# Minibinder variants against an Achromobacter winged helix-turn-helix protein

The target is a winged helix-turn-helix DNA-binding protein from Achromobacter.

Target sequence: MPPRNYTYPSILEALEERGDMTHRELTQDLKCSPVTVHANLRKLRDDGKIHICDWLPPKGKGPRTPVYRYGYGRDANKVVQSNEDRNLKKLAWVKARAMRQKLAECQANPFST

Starting binder sequence: HGLSEEELNNLSEEQKIDYLFDTAARVMALSRSAELFRQMENLALGYVWGDGEDAEKYAEMTFVEIVNEMNRLIQEMEALLAQ

Here is the predicted structure of the unmutated complex.
Amino acid sequence: MPPRNYTYPSILEALEERGDMTHRELTQDLKCSPVTVHANLRKLRDDGKIHICDWLPPKGKGPRTPVYRYGYGRDANKVVQSNEDRNLKKLAWVKARAMRQKLAECQANPFST
Amino acid sequence: HGLSEEELNNLSEEQKIDYLFDTAARVMALSRSAELFRQMENLALGYVWGDGEDAEKYAEMTFVEIVNEMNRLIQEMEALLAQ
Repeated sequence: MPPRNYTYPSILEALEERGDMTHRELTQDLKCSPVTVHANLRKLRDDGKIHICDWLPPKGKGPRTPVYRYGYGRDANKVVQSNEDRNLKKLAWVKARAMRQKLAECQANPFST
Repeated sequence: HGLSEEELNNLSEEQKIDYLFDTAARVMALSRSAELFRQMENLALGYVWGDGEDAEKYAEMTFVEIVNEMNRLIQEMEALLAQ
């Protein structure tokens, strides 16, 4: 089992191989502390290794959720949208993520039915 | 303690996320209390992700309310450690 204390390069590998991910998705994928993942995401952005490609609607009164993308790039601006547009975008994101995860499971676990 | 209410209100959404997780990281590095760290993490996860213990409560609080609750818990821990 790979060492969990290499969070910085593991985030880069995950974003490059599996595509754009949120902090929550990376924490679940790497199975390490959300505090540690967040600190490394900030460092990777400061180092120009990743950027924010999208912003998802908040849950409750909290902030919008950044979506991270591998590579140097300009961080996405937040978009002011109607509630209906925000809900449609969030639904589309959830469906795309589920499809990526399902495809990854089929490749990694050929016995799933 | 940290930023004034005015300074907190001036933070961008990205800076608010950073502030909460930096606060939890400081508690993790300096505290010997697993319960205090769990409470810090729950506040941050509830506000930011809508997840964790008491997430429905924390997701409906303002950023300033979350920071005040974090600071209250830290002050309680510091008082206990000083005994």

Nothing here is measured: all structures and effects on binding are computed predictions.

## M61D

Binder loop residue M61 only grazes target K61. Under M61D, predicted binding to the target is worse, and the starting design is kept. The variant cannot be placed reliably on the target, and methionine's marginal contact does not explain the loss.

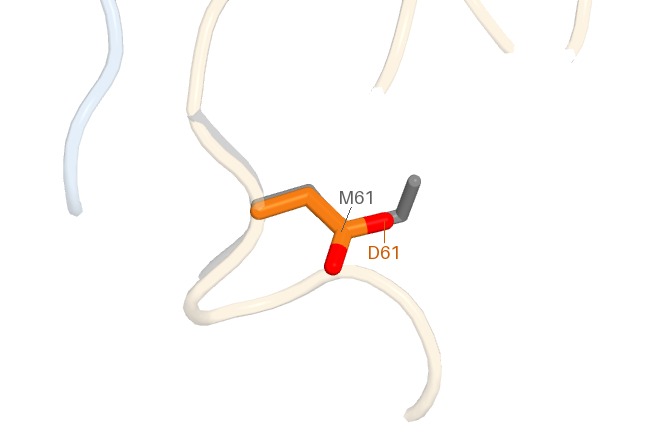
M61D laid onto the earlier design's pose, with the old side chain gray and the new one orange; target residues, blue in other close-ups, are too distant to be drawn. Each close-up shows one of several predicted models, with close polar atoms joined by dashes; the discussion ignores those that don't recur across predictions.

## F21I

F21, in binder helix 2, rests against target H23, P34, V35 and H38. Versus the best design so far, F21I is predicted to bind worse and is dropped. Its position on the target is uncertain, but the smaller, branched isoleucine probably cannot cover the patch that the flat ring spans.

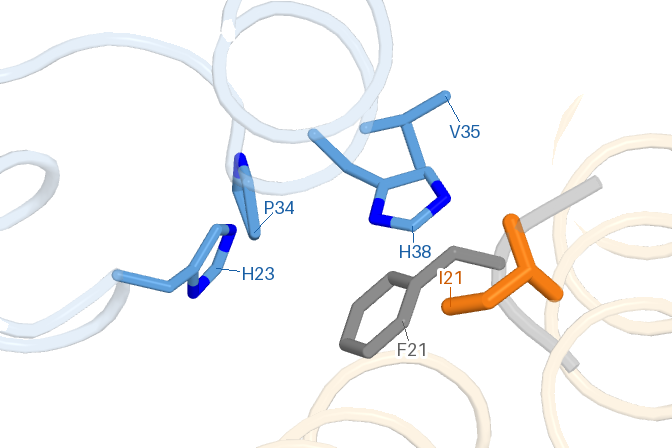
F21I with target H23, P34, V35 and H38.

## D18P

D18, also in binder helix 2, lies against target H38 and hydrogen-bonds to it. D18P is expected to leave the binder holding the target less tightly, so aspartate stays. No dependable complex emerges. Proline cannot make aspartate's side-chain hydrogen bond and tends to distort helices; either could account for the loss.

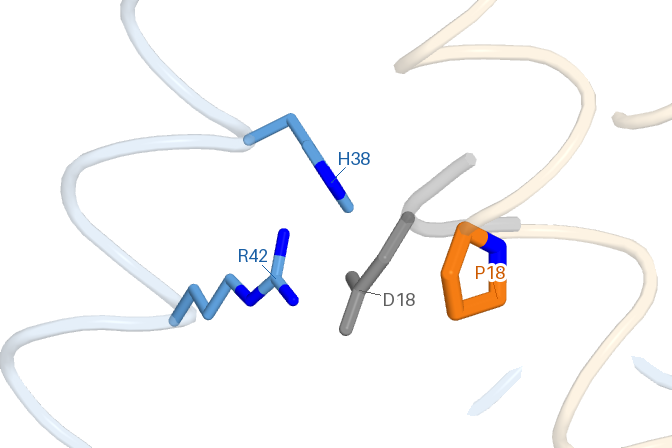
D18P with target H38 and R42.

## E13D

E13, early in binder helix 2, contacts target P63 and K78 and hydrogen-bonds to the backbone of target R64. Judged against the best design so far, the E13D variant's predicted hold on the target is far firmer, and the mutation is carried forward.

D13 gives up K78, keeps the P63 contact and the backbone hydrogen bond, and adds a salt bridge with R64. Elsewhere, binder E41 gains a hydrogen bond to target S33. Being one methylene shorter, aspartate likely holds its carboxylate where it can engage both the backbone and the charge of R64.

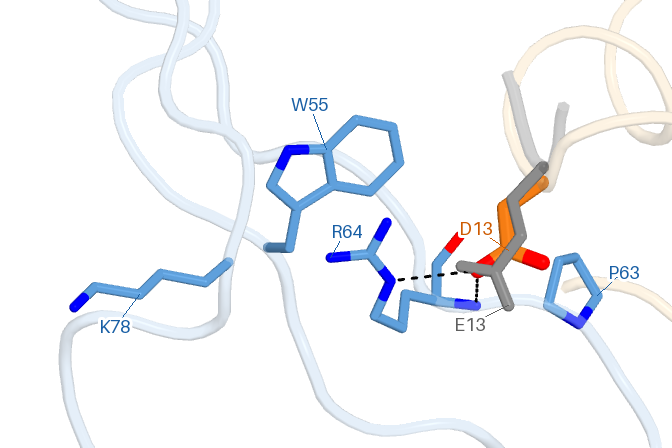
E13D with target W55, P63, R64 and K78.

## E41L

E41, in binder helix 3, now hydrogen-bonds to target S33 and touches P34 and V35. Under E41L, modelled binding is far worse, and glutamate is retained. The new contacts cannot be assigned. Leucine might suit the target's nonpolar proline and valine, but it offers the serine hydroxyl no partner, which may be the cost.

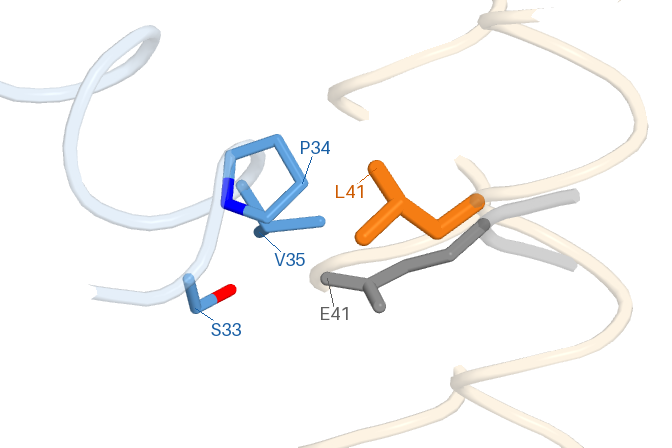
E41L laid onto the earlier design's pose, with target S33, P34 and V35.

## W49R

W49, in binder helix 3, sits against target H23 and R24. Versus the best design so far, W49R is predicted to bind far worse and is set aside. The variant has no well-defined binding mode. Arginine removes a broad aromatic surface and may also be repelled by target R24.

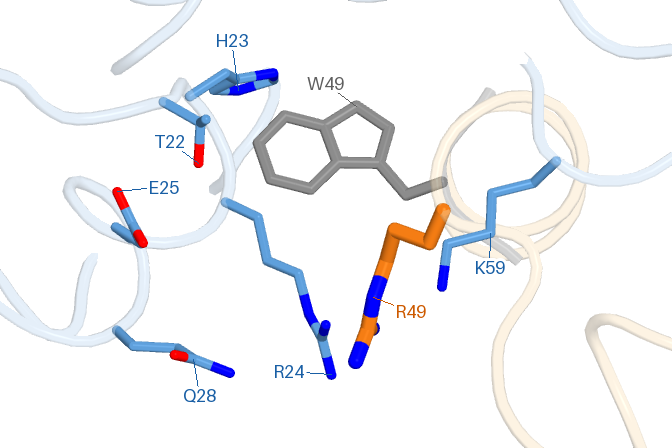
W49R laid onto the earlier design's pose, with target T22, H23, R24, E25, Q28 and K59.

## D13V

Binder D13 touches target P63 and holds R64 through a salt bridge and a hydrogen bond to its backbone. D13V is expected to leave the binder attached far less tightly, so D13 stays. The variant's placement is unreliable. Valine is close to aspartate in size but nonpolar, which points to the lost interactions with R64 as the likely cause.

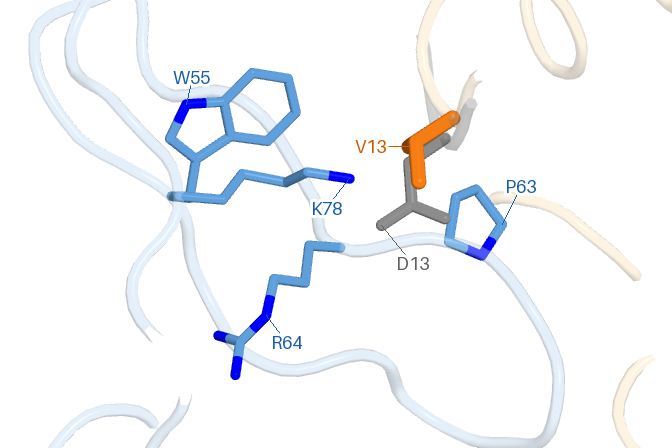
D13V with target W55, P63, R64 and K78.

## W49S

This mutation puts a small polar side chain where binder W49 meets target H23 and R24. Judged against the best design so far, the W49S variant's computed hold is far looser, and it is not kept. Its contacts are uncertain. Serine adds no charge, so loss of the ring is a likelier common cause than repulsion at this position.

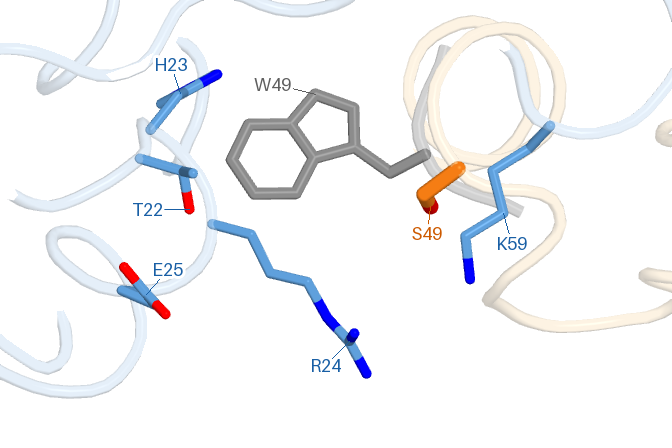
W49S laid onto the earlier design's pose, with target T22, H23, R24, E25 and K59.

## D13G

Glycine removes the side chain through which binder D13 engages target P63 and R64. Under D13G, predicted binding is far worse, and aspartate again remains. No trustworthy arrangement of the two chains results. Glycine may loosen the helix, but the missing carboxylate would explain both this result and that for valine.

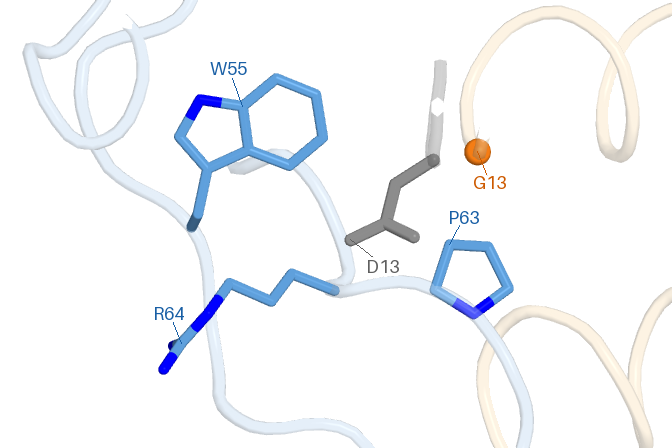
D13G with target W55, P63 and R64.

## W49H

Histidine offers a smaller aromatic ring where binder W49 lies against target H23 and R24. Versus the best design so far, W49H is modelled to bind far worse and is discarded. It too cannot be positioned with confidence. Together, the arginine, serine and histidine variants suggest that the site needs tryptophan's large, mostly nonpolar face.

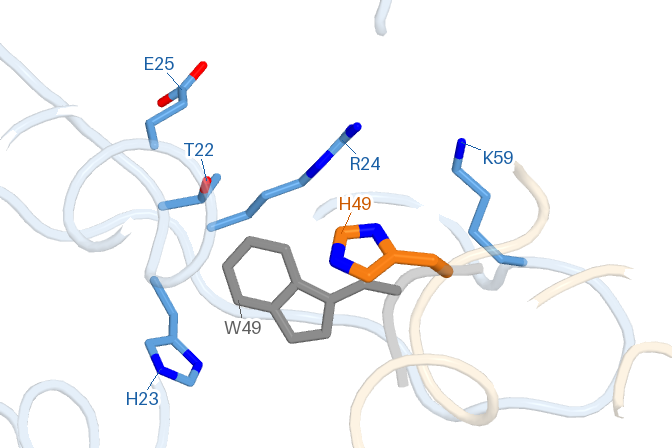
W49H laid onto the earlier design's pose, with target T22, H23, R24, E25 and K59.

## E60N

E60, in binder helix 4, makes only glancing contact with target K61. E60N is expected to leave the binder holding the target more tightly, and E13D+E60N becomes the best design so far. N60 is just as peripheral, so the contacts do not explain the gain.

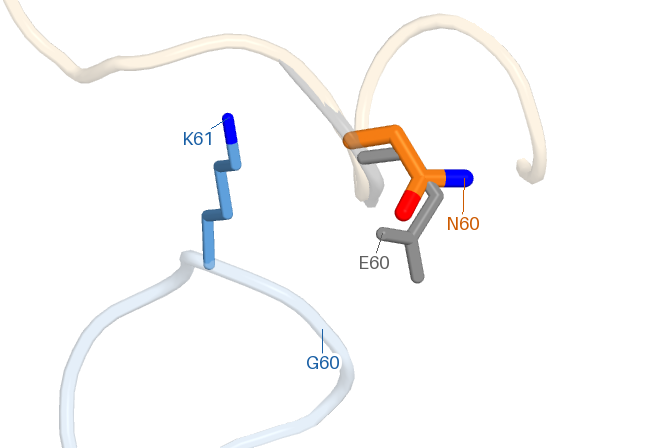
E60N with target G60 and K61.

## D22Y

D22, in binder helix 2, forms a salt bridge with target R42. Judged against the best design so far, the D22Y variant's predicted hold is firmer, and the mutation joins E13D+E60N.

Y22 leans on target H38, while R42 gains a salt bridge with binder E14. Binder D13 also settles against target R64, and binder I17 against target T65. The tyrosine probably helps by adding ring contact with the histidine while the arginine still has an acidic partner.

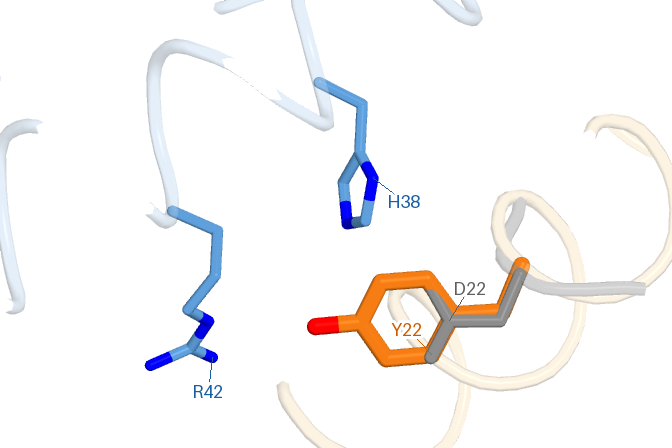
D22Y with target H38 and R42.

## D51I

Binder loop residue D51 lies alongside target R24 and forms a salt bridge with it. Under D51I, computed binding is worse, so D51 is retained. I51 scarcely reaches R24, and binder Y47 loses its contact with target K61. The likely cause is the missing charge pair, which isoleucine does not replace with close packing.

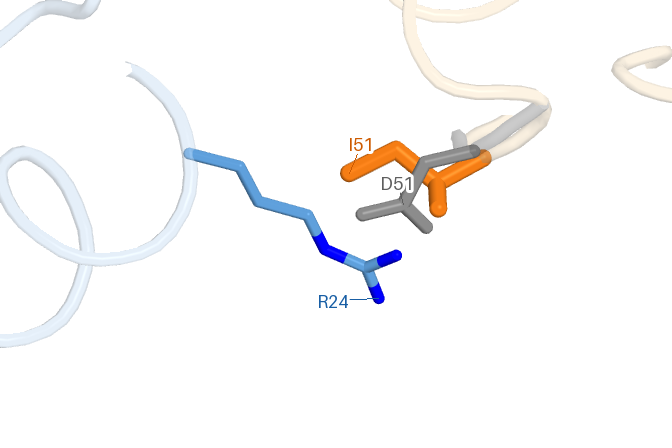
D51I with target R24, the old binder laid onto the new pose.

## M61I

Binder M61, in its loop, still only brushes target K61. Versus the best design so far, M61I is predicted to bind far worse and is rejected. I61 makes the same faint contact. Binder I17 trades target T65 for P66, binder E41 gains contact with target V35, and binder W49 gains a hydrogen bond to target H23. These shifts do not explain so large a loss. Since aspartate also fares worse here, methionine may support the binder's own local structure.

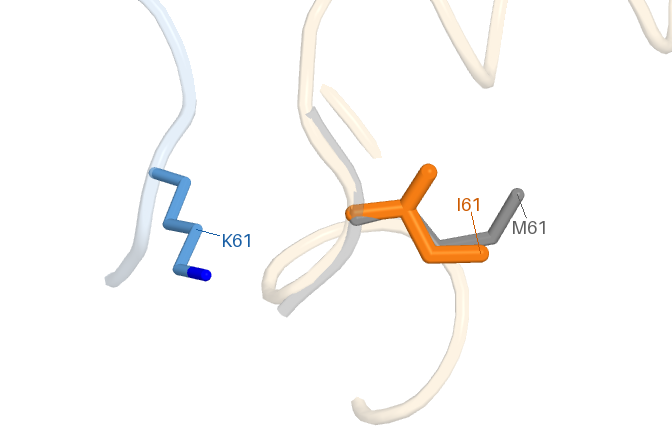
M61I with target K61.

## A59F

A59, in binder helix 4, forms a backbone-to-backbone hydrogen bond with target K61. A59F is expected to leave the binder holding the target about as tightly, and alanine stays. F59 keeps that bond and adds contact with target K59, while binder Y47 loses contact with target K61. The gain and loss may offset each other, and the backbone bond appears indifferent to this side-chain swap.

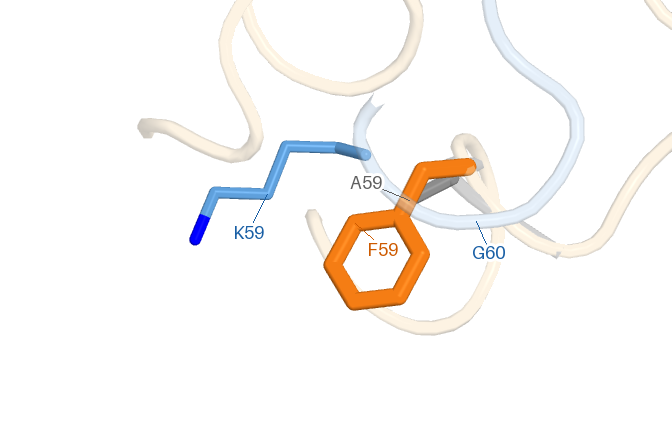
A59F with target K59 and G60.

## F37Y

F37, in binder helix 3, rests on target V35. Judged against the best design so far, the F37Y variant's predicted hold is neither appreciably firmer nor looser, and phenylalanine is kept. Y37 meets the same valine, suggesting that the ring supplies the contact and the hydroxyl adds little.

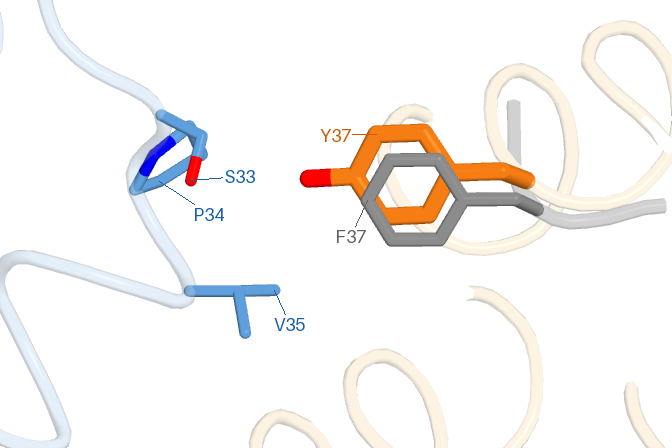
F37Y with target S33, P34 and V35.

## E13D+D22Y+E60N

The best design overall is E13D+D22Y+E60N. It is predicted to bind far better than the starting design, and its interface is modelled with confidence.

Final binder sequence: HGLSEEELNNLSDEQKIDYLFYTAARVMALSRSAELFRQMENLALGYVWGDGEDAEKYANMTFVEIVNEMNRLIQEMEALLAQ

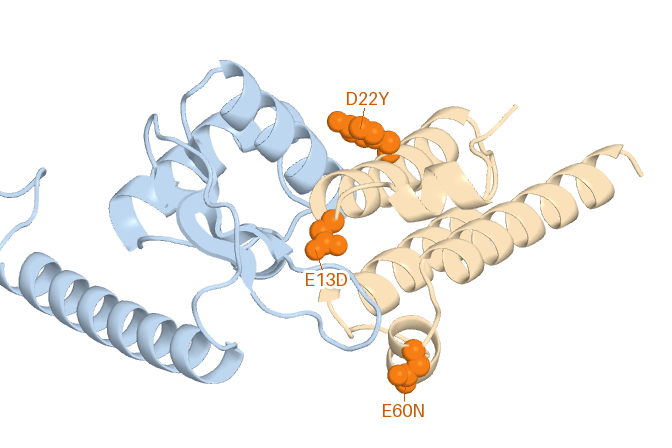
The final complex, with the target pale blue, the binder pale orange and side chains that differ from the start as orange spheres.

## What the target wants from a binder

The predictions favor acidic binder residues facing the target's arginines. Position 13 does best with aspartate, which engages both the backbone and the charge of target R64; even glutamate falls far short. Binder D51 pairs with target R24. In the final model, binder E14 pairs with target R42 and R45, though no variant tests it, and binder D18 engages target H38 and R42.

They also favor aromatic side chains against the target's helices: binder F21 on target H23, P34, V35 and H38, and binder W49 on target H23, R24, T27 and P34. At binder position 22, tyrosine against target H38 is preferred to another acid for R42.

Elsewhere in the binder, glutamate is favored at 41, beside target P34. Asparagine at 60 and methionine at 61 are preferred for reasons the contacts leave unclear. Position 37 accepts phenylalanine or tyrosine, and position 59, which bonds through its backbone, accepts alanine or phenylalanine.

The predictions argue against replacing the rings at binder positions 21 and 49 with smaller or nonaromatic side chains, removing the carboxylates at 13, 41 or 51, putting proline at 18, and putting aspartate or isoleucine at 61.